# Mutations in a minibinder against a viral gamma-glutamylcyclotransferase

The target was a gamma-glutamylcyclotransferase, or possibly one domain of it, from an unclassified member of the Zobellviridae.

Target sequence: MHKLIAVYGSLREGLHNHCVLNGAEKVGNTIIKGWDMFSLGGFPYVLKGEGDVVIEVYKVDNSDTLEDLDCLEGYPTFYDRVDDLDTEFGKASMYFMHNHYTVGNPAVESGDWFDYTTNGGR

Starting binder, 91 residues: SPEKVTIEDVLKAAEKVREFIDEETKEAIKKILKNPSQKELSILYDILVQIDVMAKEFPGLFSKEEYKEIAREKVLFLKKRNEKRLKEEAN

The target site combined a hydrophobic patch (Leu40, Phe43, Phe78, Met97, Tyr101), an acidic helix (Asp64, Glu67 and Asp68, followed by Cys71 and Leu72) and a polar edge (His16, Asn17). The binder faced it mainly with helices 3 and 4 and their connecting loop.

All structures and effects on binding were computed, not measured. Each variant was made from, and compared with, the incumbent, the best design up to that point. Mutations always refer to the binder.

## Variant 1: p.Glu3Asp, p.Ile47Tyr and p.Tyr67Trp

This combination was disfavored by the calculation. Binder Ile47 had rested against target Cys71, and binder Tyr67 against target Phe78. Larger rings may have crowded these contacts, but the variant could not be placed reliably, leaving the cause unresolved.

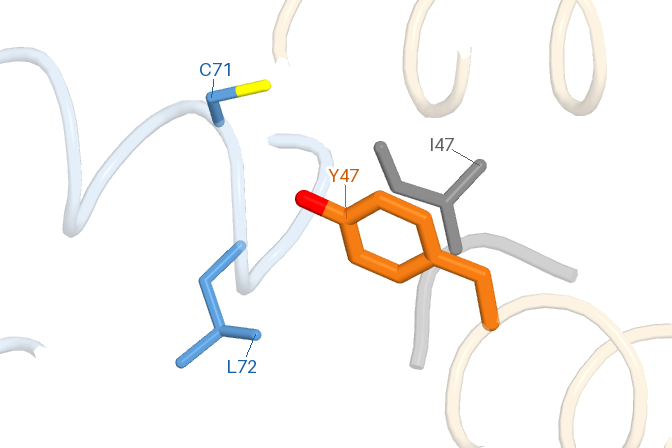
The p.Ile47Tyr mutation beside target Cys71 and Leu72, with the old side chain gray, the new one orange and target residues blue. Throughout, dashed lines are the polar contacts of just the one model drawn; a bond that most other predictions lack is treated as absent in the text.

## Variant 2: p.Val53Gly

With p.Val53Gly, the binder was predicted to bind far more weakly. The valine had covered target Leu40 and Phe43, and no dependable complex emerged without it. Glycine removes the side chain and tends to destabilize helices, so packing or helix 3 itself may have suffered.

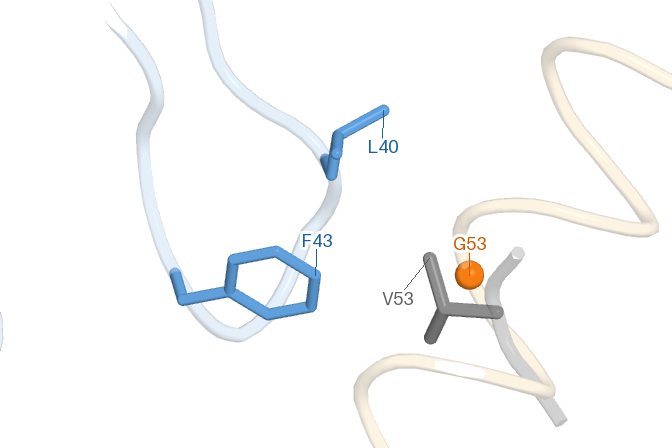
The p.Val53Gly mutation with target Leu40 and Phe43.

## Variant 3: p.Ile51Val

Predicted binding was essentially unchanged by p.Ile51Val, and the incumbent stayed. Valine still reached target Phe78, suggesting that isoleucine's extra carbon added little.

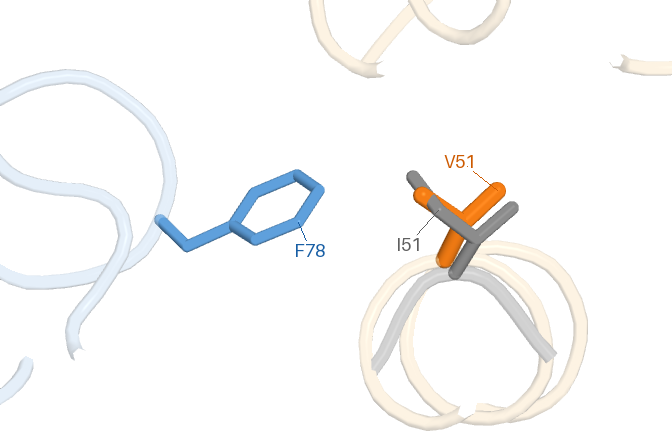
The p.Ile51Val mutation with target Phe78.

## Variant 4: p.Asp46Ser

The p.Asp46Ser mutation was predicted to boost binding greatly, and the variant became the incumbent. Serine gave up aspartate's hydrogen bond to target His16 but kept the one to Asn17 and the contact with Leu72. Binder Ile43 also reached target Cys71. A small neutral hydroxyl plausibly satisfied Asn17 without the cost of partly burying a charge beside a leucine.

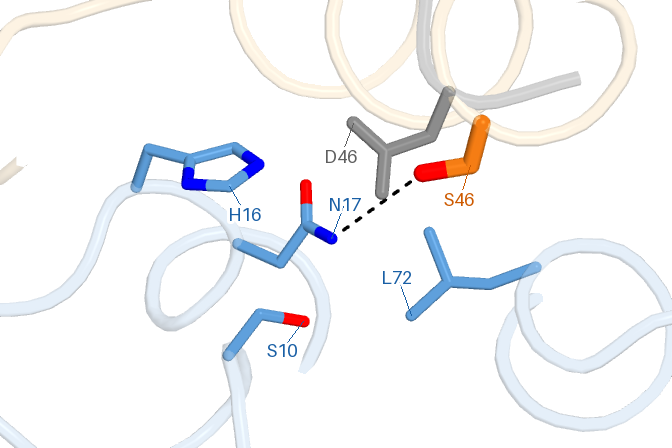
The p.Asp46Ser mutation with target Ser10, His16, Asn17 and Leu72.

## Variant 5: p.Phe58Tyr

The calculation disfavored p.Phe58Tyr. Either ring lay against target Tyr101, and the added hydroxyl found no partner. Elsewhere, binder Ser46 switched its hydrogen bond from target Asn17 to the Leu72 backbone, binder Glu57 lost its bond to target Asn105, and binder Lys74 left target Gly74. The cost may have come from these shifts rather than from the ring itself.

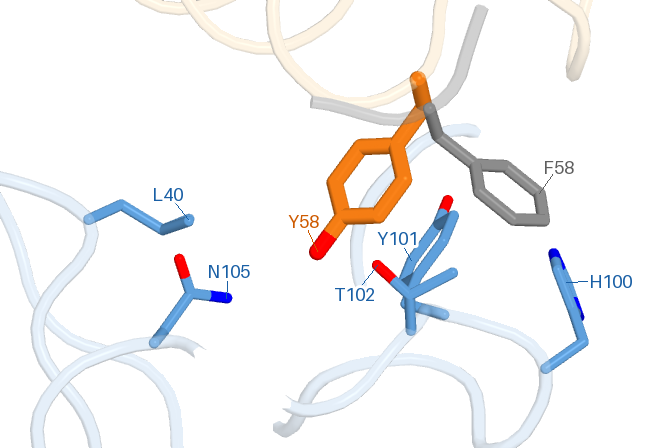
The p.Phe58Tyr mutation with target Leu40, His100, Tyr101, Thr102 and Asn105.

## Variant 6: p.Ile51Thr

The p.Ile51Thr mutation made no clear difference to predicted binding and was not kept. Threonine only grazed target Phe78, and binder Ile43 lost contact with target Cys71, so neither interaction appeared essential.

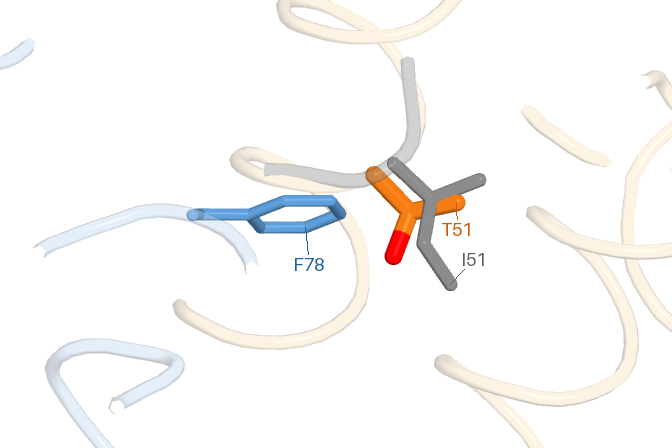
The p.Ile51Thr mutation with target Phe78.

## Variant 7: p.Ser46Thr, p.Leu61Asp and p.Phe62Glu

Together, these mutations were predicted to diminish binding sharply. Thr46 preserved serine's contacts, and position 61 had no lasting partner before or after. Glu62, however, abandoned phenylalanine's packing against target Thr77 and Phe78. Binder Ile43 and Ile47 also lost target Cys71, and binder Val53 lost target Phe43. Replacing hydrophobic loop residues with acids was a likely cause, though no mutation was tested alone.

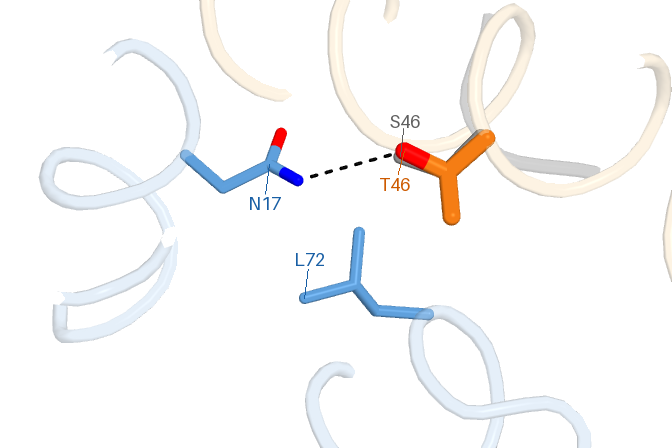
The p.Ser46Thr mutation with target Asn17 and Leu72.

## Variant 8: p.Ser1Thr, p.Gln50Glu and p.Arg81Lys

This variant was strongly disfavored by the calculation. Thr1 gained contact with target His16. Lys81 kept the salt bridges to target Asp64, Glu67 and Asp68, though not arginine's packing against Asp64. Glu50 stayed beside target Phe78 but lost glutamine's hydrogen bond to the Leu72 backbone, and contacts from binder Lys39, Ser42 and Ile43 dropped away. A carboxylate cannot donate that bond and is costly to bury, making Glu50 a plausible but unproven cause.

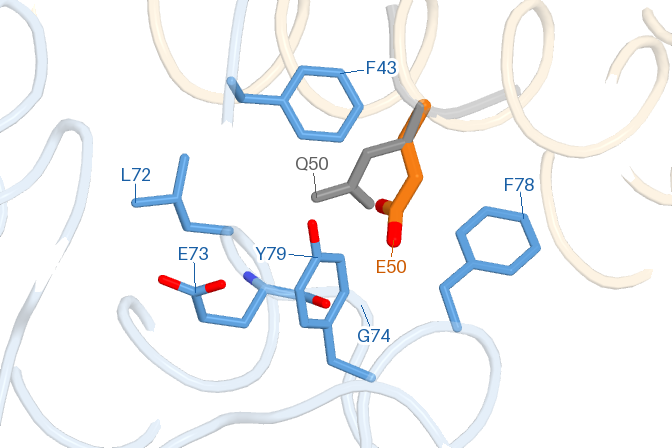
The p.Gln50Glu mutation with target Phe43, Leu72, Glu73, Gly74, Phe78 and Tyr79.

## Variant 9: p.Lys74Ala

The binder carrying p.Lys74Ala was predicted to bind more tightly and became the incumbent. Lysine had leaned on target Gly74, whereas alanine only brushed target Cys71, and binder Ile47 lost its Cys71 contact. These losses did not explain the gain. Alanine may have stabilized helix 4 or relieved crowding.

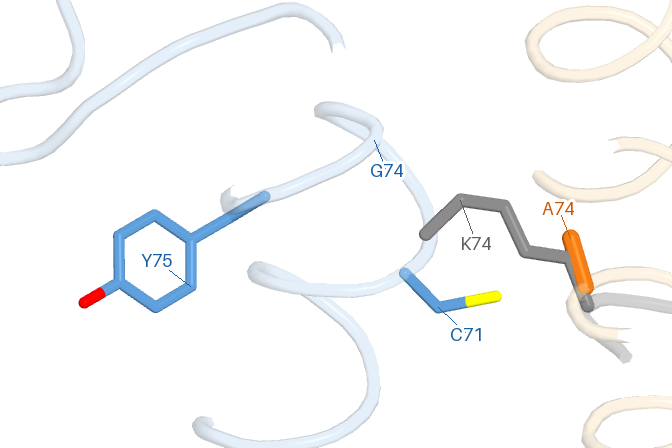
The p.Lys74Ala mutation with target Cys71, Gly74 and Tyr75.

## Variant 10: p.Asn35Arg

The calculation was indifferent to p.Asn35Arg, which was not carried forward. Neither side chain engaged the target consistently from this binder loop.

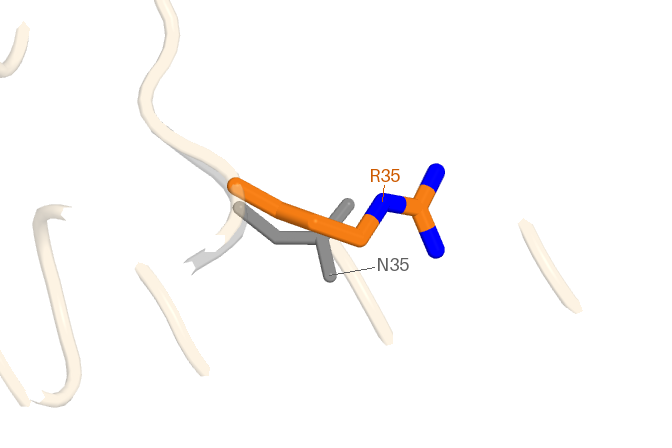
The p.Asn35Arg mutation, with no target residue close enough to be drawn.

## Variant 11: p.Pro2Glu, p.Gln38Glu and p.Val53Ala

These mutations left predicted binding about level, and the incumbent stood. Position 2 stayed at the fringe of target His16. Ala53 kept target Phe43 but lost Leu40, while Glu38 settled against target Cys19 and binder Gln50 reached target Glu73. Alanine's tolerance here suggested that glycine had harmed the helix or removed too much packing, although the new contacts could have masked a cost.

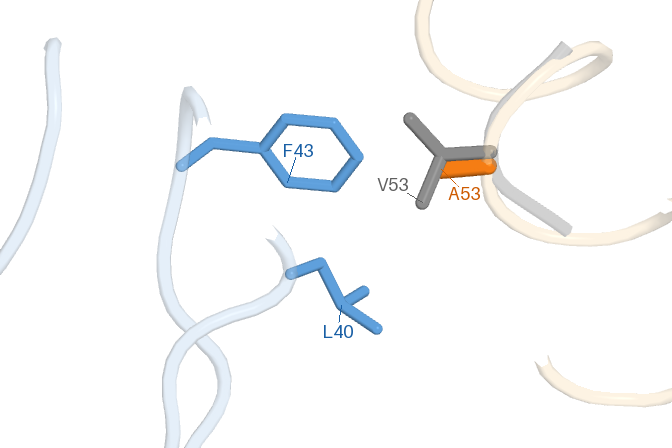
The p.Val53Ala mutation with target Leu40 and Phe43.

## Variant 12: p.Ile51Thr

In the Ala74 background, p.Ile51Thr again had no clear effect on predicted binding and was set aside. Contact with target Phe78 became marginal, as before, consistent with a permissive position.

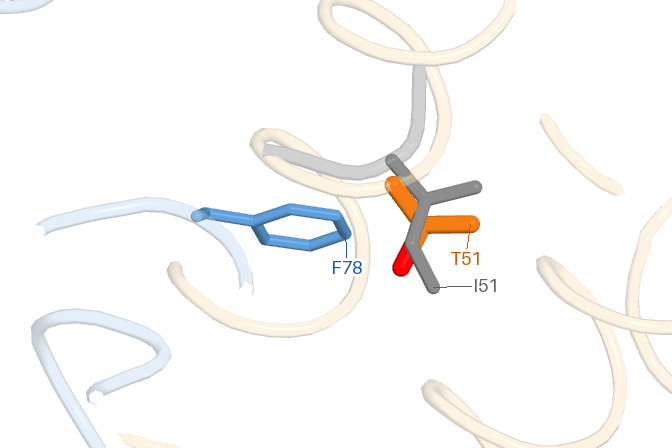
The p.Ile51Thr mutation with target Phe78.

## Variant 13: p.Val49Lys, p.Glu57Lys and p.Arg81Leu

Much weaker binding was predicted for this set. Val49 had contacted target Phe43, Glu57 had touched target Leu40 and hydrogen-bonded to Asn105, and Arg81 had paired with target Asp64, Glu67 and Asp68. Leucine cannot form those salt bridges, and lysine suits a hydrophobic patch poorly. Without a trustworthy model of the complex, these explanations remained tentative.

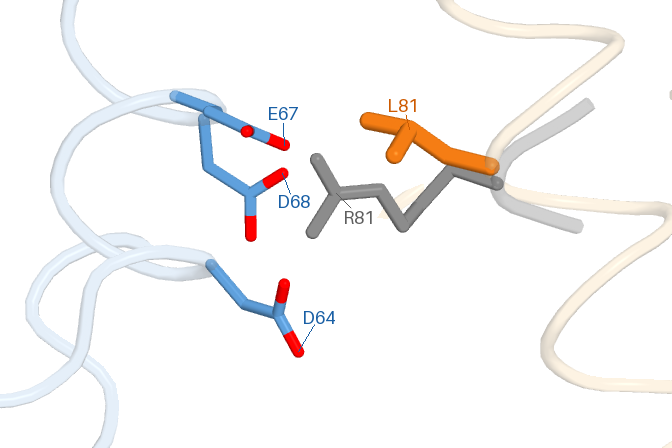
The p.Arg81Leu mutation with target Asp64, Glu67 and Asp68.

## Variant 14: p.Glu3Asp

On its own, p.Glu3Asp was neutral in the calculation and was not retained. Both acids only skimmed target His16. This pointed toward the aromatic substitutions as the likelier problem in variant 1.

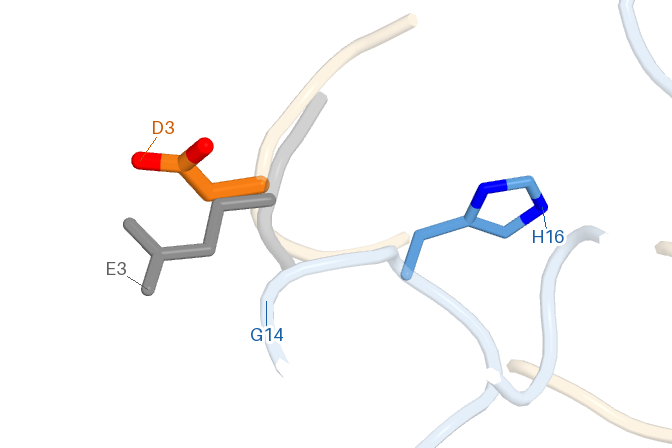
The p.Glu3Asp mutation with target Gly14 and His16.

## Variant 15: p.Glu3Ser, p.Tyr67Ser and p.Ala74Val

This trio was predicted to diminish binding. Ser3 and Val74 remained marginal to target His16 and Cys71, respectively, while Ser67 lost tyrosine's contact with target Phe78. The missing ring was the most evident explanation, although valine's lower helix propensity could have contributed.

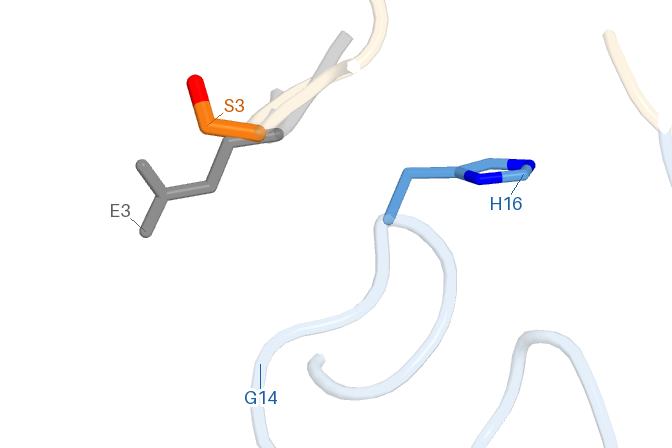
The p.Glu3Ser mutation with target Gly14 and His16.

## Variant 16: p.Gln50Leu, p.Glu57Gln and p.Phe58Tyr

The calculation favored this combination, and all three mutations entered the incumbent. Leu50 traded the hydrogen bond to the target Leu72 backbone for a place among target Phe43, Phe78 and Tyr79. Gln57 kept the bond to target Asn105, and Tyr58 now hydrogen-bonded to the backbone of target Tyr101, though both left target Leu40. Binder Ile47 regained target Cys71, while binder Val53 lost target Phe43.

Leucine's fit among the aromatic rings was an attractive explanation, but it was not isolated. Because p.Phe58Tyr had been disfavored alone in an earlier background, it may have depended on its neighbors or simply been outweighed.

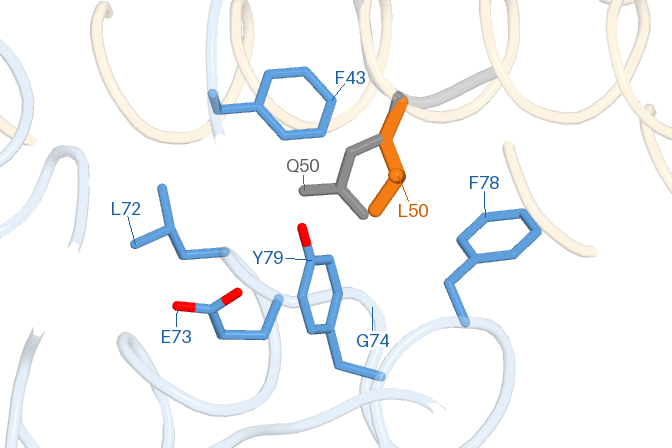
The p.Gln50Leu mutation with target Phe43, Leu72, Glu73, Gly74, Phe78 and Tyr79.

## Variant 17: p.Ser42Phe, p.Tyr67Phe and p.Ala74Arg

The resulting binder was predicted to bind far more weakly. Phe42 replaced serine's hydrogen bond to the target His16 backbone with packing against His16 and Cys19, and binder Val5 lost His16. Phe67 retained target Phe78. Arg74 contacted target Cys71 and Gly74 and hydrogen-bonded to the backbone of Gly74 and Tyr75. The new contacts did not translate into a gain, perhaps because bulk at binder position 42 or 74 disturbed the fit.

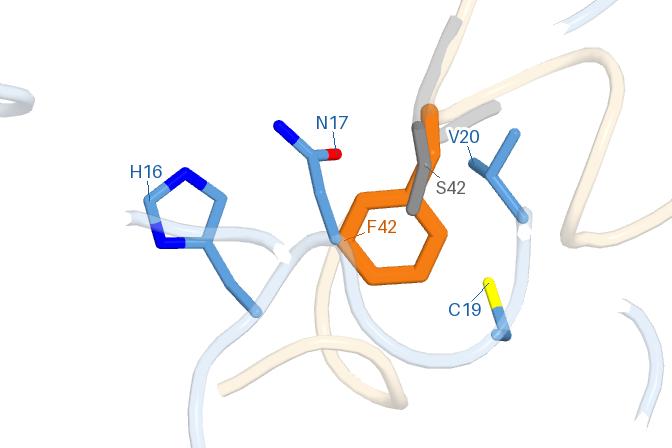
The p.Ser42Phe mutation with target His16, Asn17, Cys19 and Val20.

## The final design

Variant 16 was the best overall, carrying p.Asp46Ser, p.Gln50Leu, p.Glu57Gln, p.Phe58Tyr and p.Lys74Ala. It was predicted to bind far more tightly than the starting design, and its interface was modelled with confidence.

Final sequence: SPEKVTIEDVLKAAEKVREFIDEETKEAIKKILKNPSQKELSILYSILVLIDVMAKQYPGLFSKEEYKEIAREAVLFLKKRNEKRLKEEAN

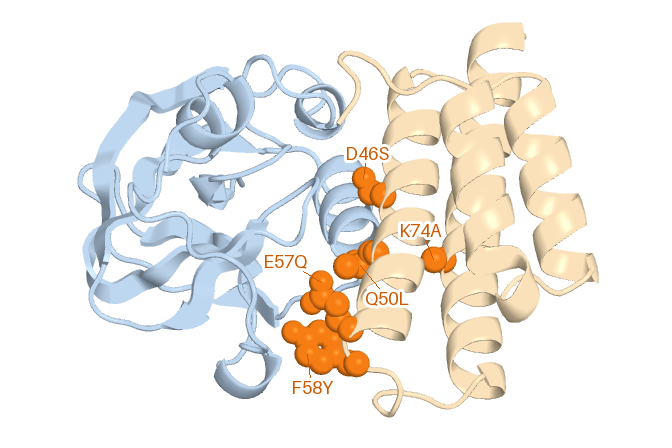
The final complex, with the target pale blue, the binder pale orange and side chains that differ from the start shown as orange spheres.

## What the target wants from a binder

The predictions favored hydrophobic cover over target Phe43, Phe78 and their neighbors, supplied by binder Val49, Leu50, Val53, Met54, Phe62, Tyr67 and Ile70. Binder Ile43 and Ile47 extended this cover to target Cys71. Along the target's acidic helix, the preferred design placed positive side chains at binder positions 39, 81 and 84, although none was tested alone.

Small residues were favored at two positions: a neutral serine at binder 46, hydrogen-bonded to target Asn17, and alanine at binder 74. Binder Ser42, Gln57 and Tyr58 supplied further hydrogen bonds at the edges. Binder positions 3, 35 and 51 tolerated the single substitutions tried.

The predictions argued most directly against aspartate at binder position 46 and glycine at 53. With less certainty, since these came in combinations, they disfavored charges at 49, 50 and 62, added bulk at 42, 47 and 74, and loss of the ring at 67 or the positive charge at 81.